# Substitutions in a minibinder against a PUB domain-containing protein

The target was a PUB domain-containing protein from Pentapetalae.

Target sequence: MERERGFTDDDAKVKRAFQTLLTYVGNVVRNPAEEKFRKIRLSNQSFHERVGALQGGIEFLELCGFEKIEGGEFLLIPRDKVDMAVLNSAGAELDSAIKNPFFGVL

Starting minibinder: EEEEEEEEEERLAAALIILAIRLVERIFEEEKDPDAFERLLNMLKYLARRFLKNPELLRRVERKLERAYAEVERERREEEAAAQ

A model of the two together, with the target as the first chain:
């Protein structure tokens, strides 16, 4: 199986990562008052494998408003810092990228 | 043995960096702070140069950054014009 071409529909790893980011962002958008959706444990294995191990994954979440807390063990958007415009923009960019893999890299 | 996985992960990292550039551009549209925007772009430029070893991927990301930096310069010029 060849995975070297940048235009293949077989960019499932990229799509899965973007879908995971969209889930985190979307959870906050749908339930901004719920701390459990605004808080991510960085050592969580599923998060690490899909987002945290990727160069830029944590930085993307920080742009969405997540802040490192408790010595870097968690990311948290404090309730009073939830910016729905930023989160909706991030969701829109993620959704667009999932639908169009020619997005400038692939 | 692992070269194909490294290439896939590098493409994914590049895609995430480009996505971050676009998000920063949208934030800038809402909050016109050229200095904060430029600092975020500098961080993304650093990440791209640090982690993208394929010159084609790096060039793609740098082209996106160049367009974003041009946005900063355009806003600074518009602010100067509005102050006159």

All structures here were computed, so every effect on binding is a prediction rather than a measurement.

## A14G and R22F

The variant carrying A14G and R22F in helix 1 underperformed the starting design in silico. Binder Arg22 had lain against target Phe103 and hydrogen-bonded to its backbone, a bond no phenylalanine side chain can make. Binder Ala14 had no lasting target contact, but glycine may have loosened the helix. The variant could not be placed reliably, so either explanation remained possible.

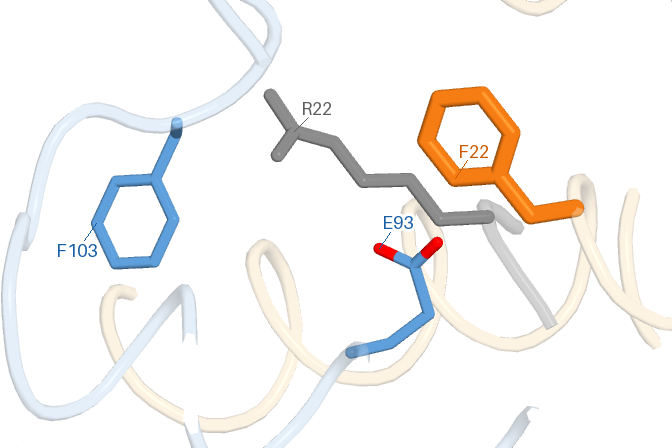
R22F near target Glu93 and Phe103, with the old side chain in gray, the new one in orange and target residues in blue. Each close-up shows one of several predicted models, with close polar atoms joined by dashes; the text follows the consensus of the predictions, so the two can differ.

## A20I and I27F

Together, A20I and I27F were predicted to weaken binding. In helix 1, Ala20 had only grazed target Phe60 and Leu63, while Ile27 rested on target Val86. Both substitutions added bulk and might have crowded the helix off that surface, though no dependable pose emerged to show it.

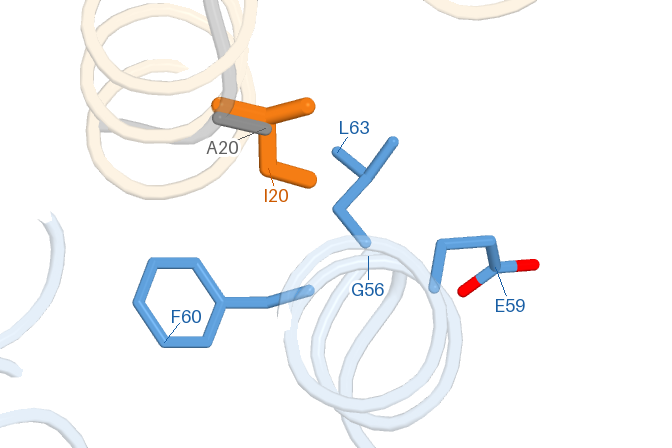
A20I beside target Gly56, Glu59, Phe60 and Leu63.

## A20W

A20W alone underperformed the starting design in silico and left the binding mode uncertain. The light contact of binder Ala20 with target Phe60 and Leu63 probably reflected a narrow gap, with room for a methyl group but too little for an indole ring.

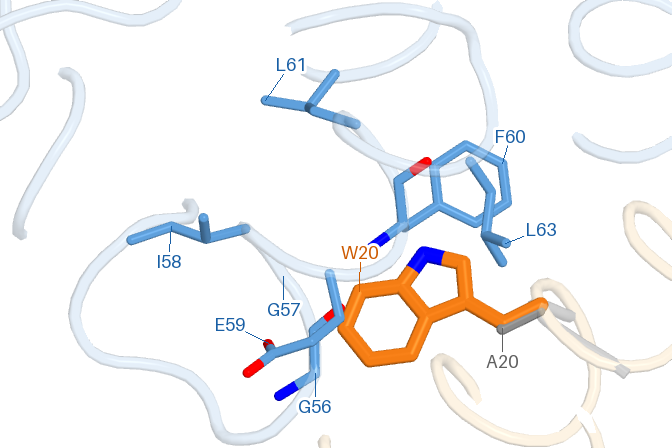
A20W laid onto the earlier design's pose, with target residues including Gly56, Phe60 and Leu63.

## I27V and L57P

Predicted binding weakened with I27V and L57P, and the complex had no convincing arrangement. Valine shortened the binder side chain that had covered target Val86. Binder Leu57 had made no steady target contact, but proline could have disrupted helix 3 and harmed the interface indirectly.

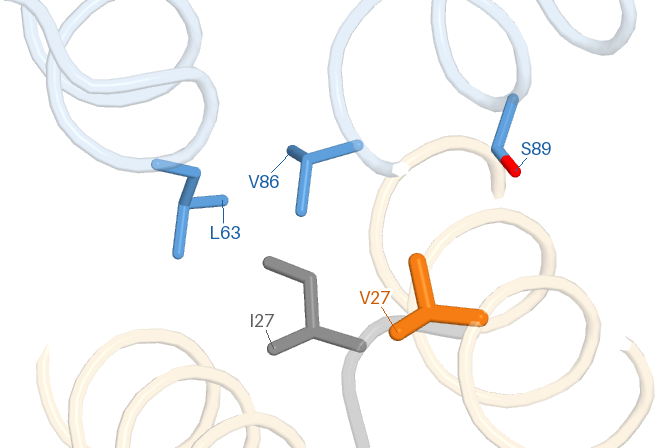
I27V near target Leu63, Val86 and Ser89.

## E9K and R26Q

The helix 1 pair E9K and R26Q underperformed in silico. Binder Arg26 had packed against target Ser89 and Glu93, forming a salt bridge with the latter that neutral glutamine could not retain. Binder Glu9 had brushed target Lys13, where another lysine might be repelled. Without a reliable pose, both electrostatic explanations stayed tentative.

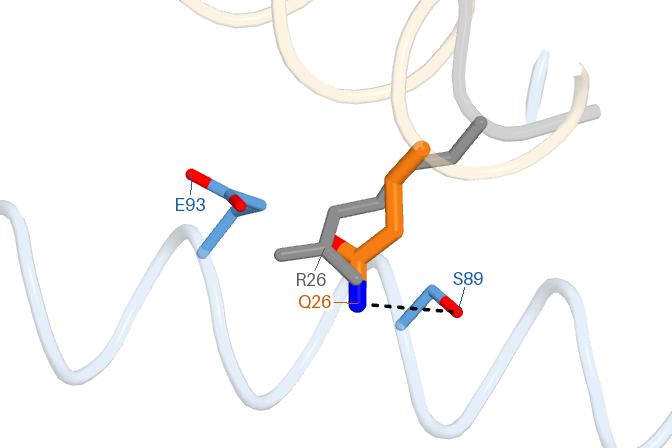
R26Q beside target Ser89 and Glu93.

## E7D and R22H

Combining E7D with R22H was predicted to weaken binding, and the binder's placement became uncertain. Binder Glu7 had scarcely reached target Glu4, so shortening it put little contact at risk. Histidine may have been too short to preserve the hydrogen bond from binder Arg22 to the backbone of target Phe103.

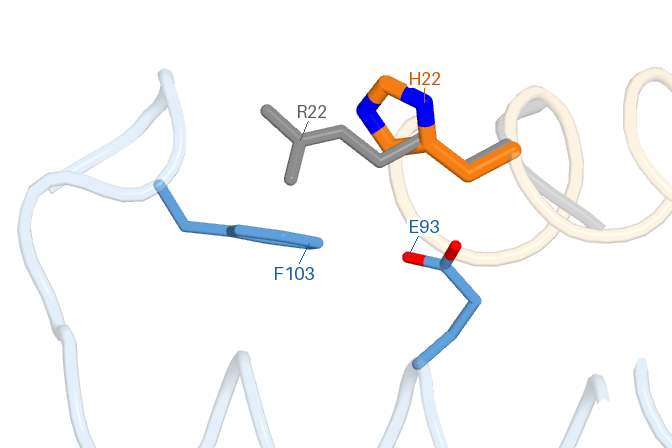
R22H superimposed on the earlier design's pose, near target Glu93 and Phe103.

## F51L

F51L, in helix 2, performed about as well as the starting design in silico. Leucine packed against target Gln55 as phenylalanine had, suggesting that this contact did not need a ring. Elsewhere, binder Arg11 gained a salt bridge to target Asp10 and binder Ala15 met target Val14, with no evident net benefit. The starting design remained the current lead.

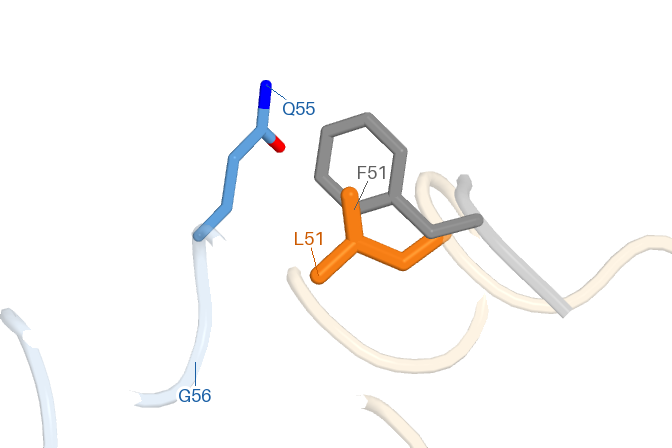
F51L next to target Gln55 and Gly56.

## L16F and L40R

With L16F and L40R, the variant far outperformed the starting design in silico and became the current lead. In helix 1, Leu16 had only skimmed the target, whereas Phe16 packed against target Ala17, Phe18, Leu21, Leu54, Gly56 and Gly57. In helix 2, Arg40 kept little of the old leucine's contact with target Leu63.

The larger ring plausibly filled a hydrophobic hollow, where glycines allowed a close approach to the target backbone. Since the substitutions arrived together, however, the gain could not be assigned to either alone.

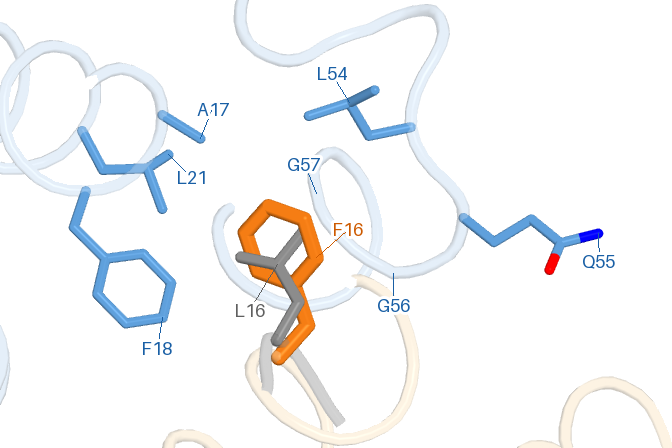
L16F among target Ala17, Phe18, Leu21, Leu54, Gln55, Gly56 and Gly57.

## L12I

L12I was predicted to strengthen binding greatly and was carried forward. In the current lead, Leu12 of helix 1 had contacted target Lys13 and Val14; isoleucine kept both and also reached target Leu54. The two side chains are equal in size, so moving the branch nearer the backbone probably improved the fit to this patch.

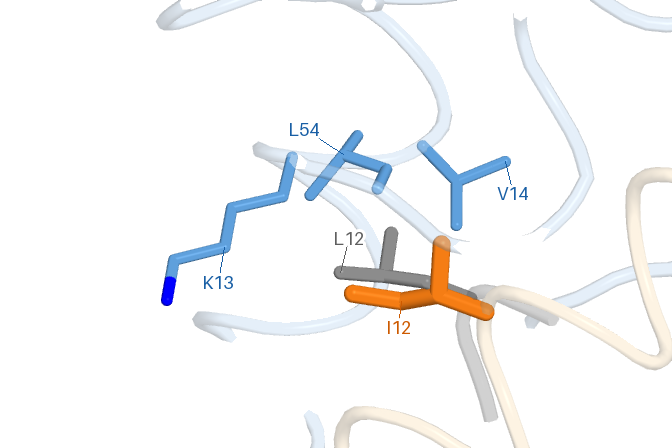
L12I with target Lys13, Val14 and Leu54.

## R11W and A13V

R11W with A13V underperformed the current lead by a wide margin in silico. Binder Trp11 lay against target Asp10 but lost arginine's salt bridge to it, while binder Val13 contacted target Gln55 as alanine had. Binder Glu8 also stopped packing against target Lys13. The missing charge pair may have mattered, as may valine's poorer suitability for a helix.

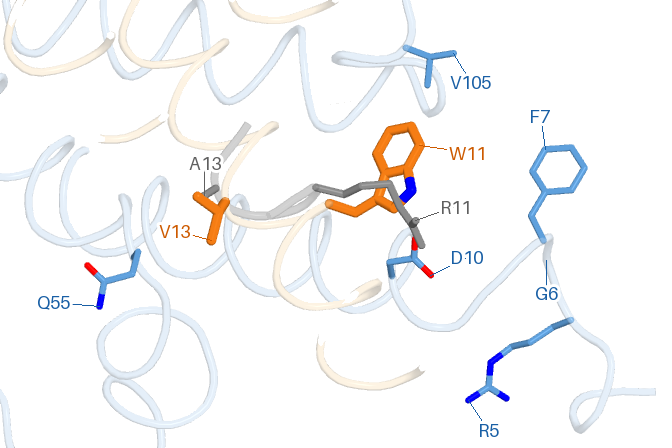
R11W and A13V with target residues including Asp10 and Gln55.

## A20V and I27N

Much weaker binding was predicted for A20V with I27N, and no trustworthy pose resulted. Valine, like isoleucine and tryptophan before it, may have been too large for binder position 20 beside target Phe60 and Leu63. Asparagine, meanwhile, put a polar amide where binder Ile27 had offered hydrocarbon to target Val86.

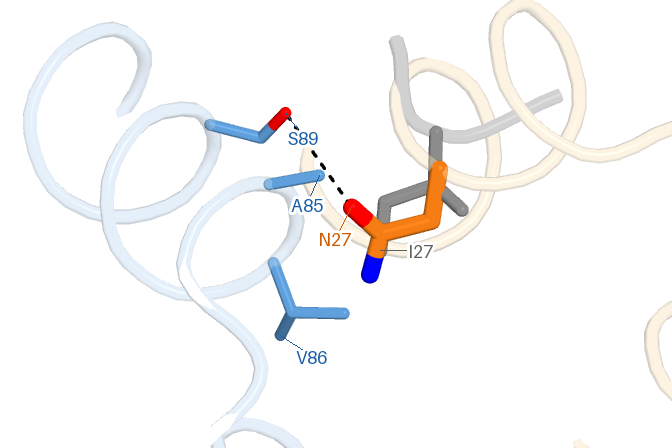
I27N near target Ala85, Val86 and Ser89.

## I12D

The single substitution I12D underperformed the current lead in silico. Binder Asp12 formed a salt bridge with target Lys13 and still touched Val14, but no longer reached Leu54. Binder Arg11 also lost its bridge to target Asp10, and binder Phe16 its contact with target Ala17. The new charge pair apparently could not replace well-fitted nonpolar packing.

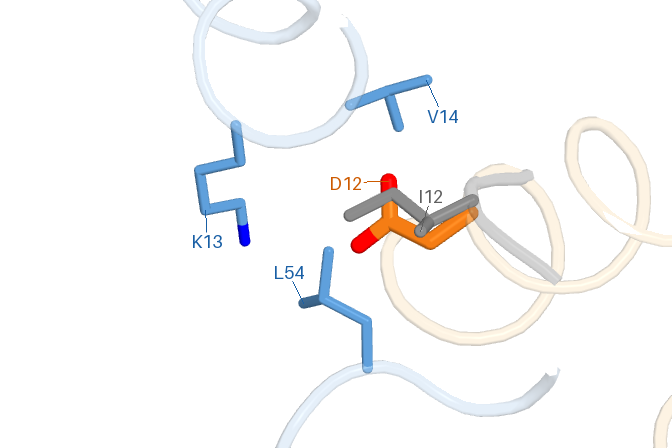
I12D beside target Lys13, Val14 and Leu54.

## A15G and M43F

A15G and M43F together outperformed the current lead in silico, and both were kept. In helix 2, Phe43 retained methionine's contact with target Leu63 and extended to Glu59. In helix 1, Gly15 gave up alanine's packing on target Val14 and lightly touched Phe18, Pro101 and Phe102.

Binder Arg11 now met target Phe102, and binder Ile18 and Arg22 met target Phe103. Removing a methyl group may have let that target loop settle closer, while the new ring broadened the helix 2 contact, but their contributions were not separated.

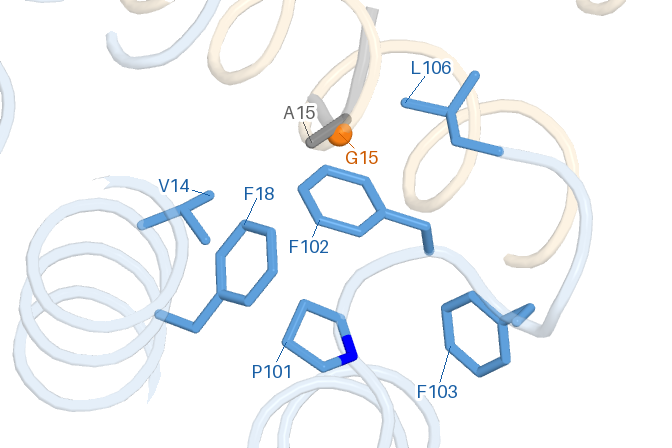
A15G amid target Val14, Phe18, Pro101, Phe102, Phe103 and Leu106.

## L47V

L47V left predicted binding essentially unchanged and was not adopted. The smaller side chain in helix 2 still rested on target Glu59, and binder Arg40 and Leu44 picked up packing against target Leu63. The position seemed to tolerate a shorter aliphatic residue without profiting from it.

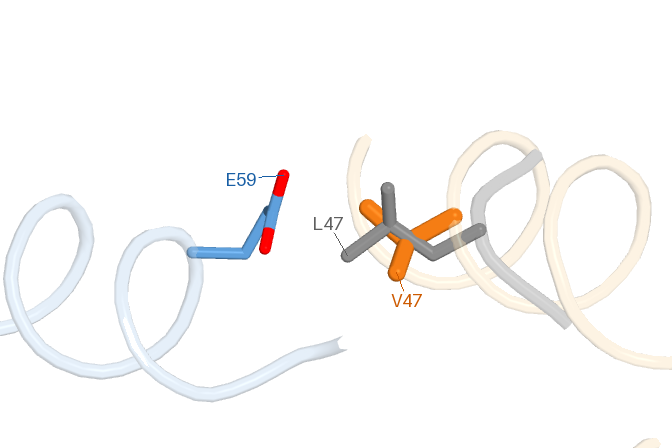
L47V next to target Glu59.

## E8D and L47R

The variant with E8D and L47R was predicted to bind more weakly than the current lead. Binder Glu8 had formed a salt bridge with target Lys13, albeit near the like charge of target Asp10; the shorter Asp8 made no persistent contact. Binder Arg47 gained a hydrogen bond to target Gln55 and a salt bridge to Glu59. With polar contacts both gained and lost, the interface offered no clear explanation.

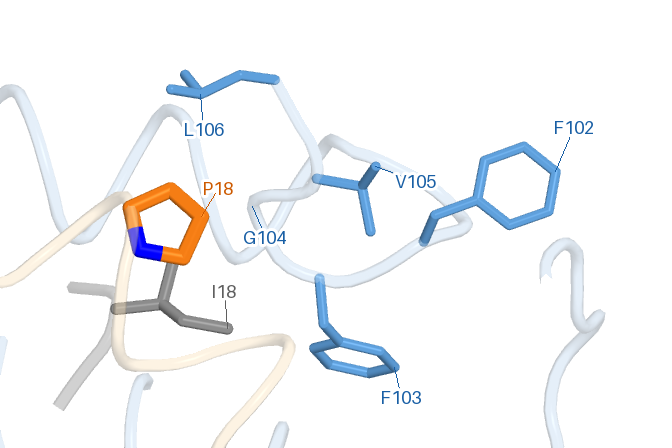
I18P near target Phe102, Phe103, Gly104, Val105 and Leu106, from a separate variant tried just before E8D and L47R.

## I18P and R60K

Tried just before that pair, on the same current lead, I18P with R60K underperformed severely in silico and gave no reliable pose. Binder Ile18 had packed against target Phe102, Phe103, Val105 and Leu106, and proline probably both reduced that surface and distorted helix 1. In helix 3, lysine may not have reproduced the hydrogen bond from Arg60 to the backbone of target Val105.

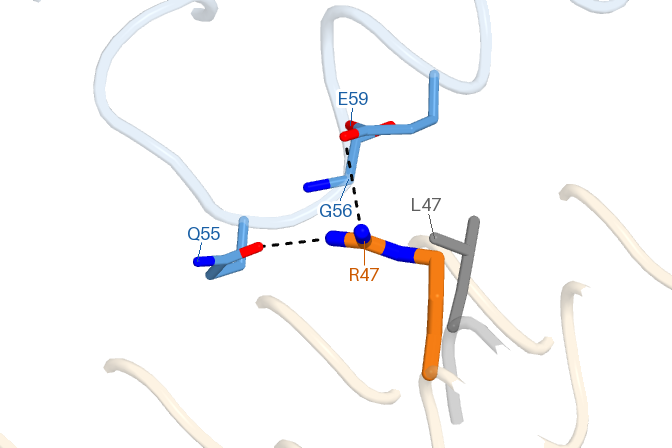
L47R, from the variant that also carried E8D, with target Gln55, Gly56 and Glu59.

## E8N and L19F

E8N plus L19F was predicted to weaken binding sharply. Binder Asn8 touched target Asp10 but lacked the salt bridge to Lys13. Binder Phe19 kept leucine's contacts with target Phe18, Phe60, Glu93 and Leu94 and added Ala97. However, binder Arg11 lost its packing on target Phe102, as did binder Ile18 and Arg22 on target Phe103. The larger ring may have displaced that loop, compounding the lost charge pair.

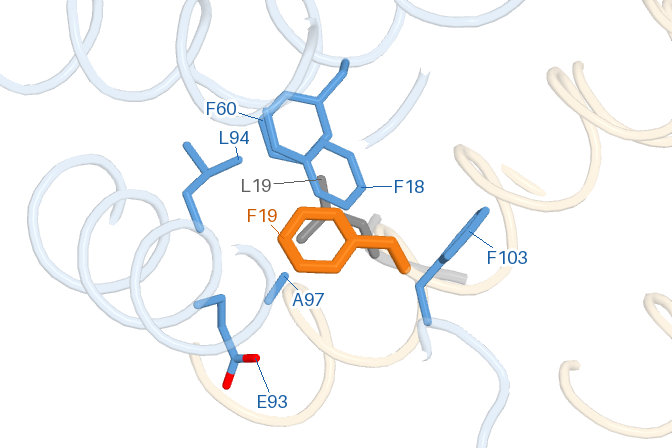
L19F among target Phe18, Phe60, Glu93, Leu94, Ala97 and Phe103.

## F16L and R22Y

In silico, F16L with R22Y greatly underperformed the current lead and could not be positioned with confidence. Restoring leucine removed the binder ring that had sat among target Ala17, Phe18, Leu21 and Leu54. Binder Arg22 by then packed on target Phe103 and formed a salt bridge with Glu93, which tyrosine could not supply. Either loss might have been costly.

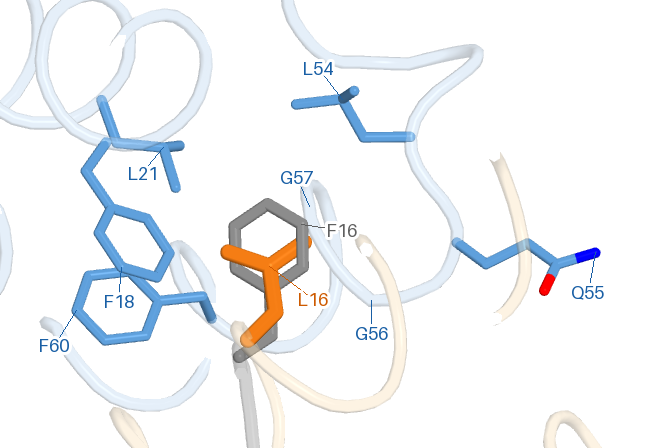
F16L with target residues including Phe18, Leu21, Leu54 and Phe60.

## R26H and F51L

Pairing R26H with F51L weakened predicted binding substantially. Binder His26 still touched target Ser89 but lost both the packing and the salt bridge with Glu93. Binder Leu51 kept target Gln55 but no longer reached Glu59. Because F51L alone had been neutral, R26H was the likelier cause, although that earlier comparison used a different background.

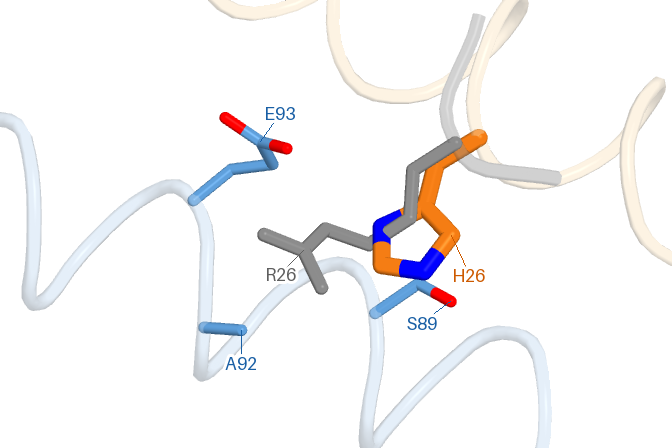
R26H beside target Ser89, Ala92 and Glu93.

## The design with L12I, A15G, L16F, L40R and M43F

The best design overall carried L12I, A15G, L16F, L40R and M43F. It far outperformed the starting minibinder in silico, and its interface was modeled with confidence.

Final sequence: EEEEEEEEEERIAAGFIILAIRLVERIFEEEKDPDAFERRLNFLKYLARRFLKNPELLRRVERKLERAYAEVERERREEEAAAQ

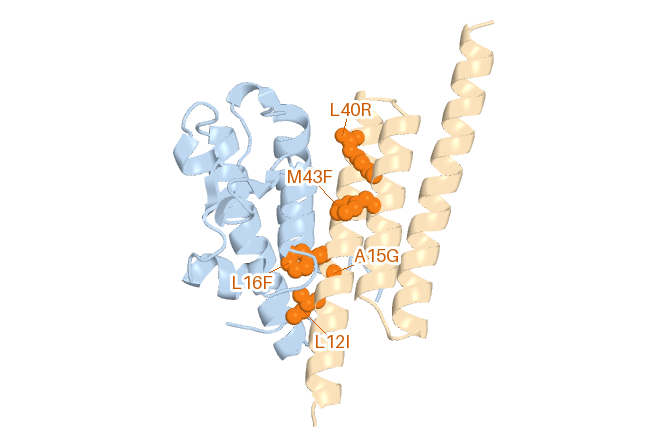
The whole final complex, with the target in pale blue, the binder in pale orange and side chains that differ from the start as orange spheres.

## What the predictions favored

The predictions favored a closely fitted hydrophobic face on binder helix 1. Isoleucine at 12 suited target Val14 and Leu54, and phenylalanine at 16 suited the hollow around target Phe18 and Leu21. Binder Leu19, Leu23 and Ile27 continued that face across target Phe60, Ala90 and Val86, while binder Ile18 engaged the target loop from Phe102 to Leu106. Small residues appeared to fit best at binder positions 15 and 20.

Around this core, the favored design used long charged side chains: binder Arg22 and Arg26 for target Glu93, binder Arg11 for target Asp10 and Asp11, and binder Glu8 for target Lys13. Binder Phe43 covered target Glu59 and Leu63, and binder Arg60 held the backbone of target Val105. Binder positions 47 and 51 each tolerated a smaller hydrophobic residue when changed alone.

The changes to avoid, judging mostly from paired substitutions, were added bulk at binder positions 19 and 20, polar residues at 12 and 27, replacement of the salt-bridging arginines, and proline within a helix.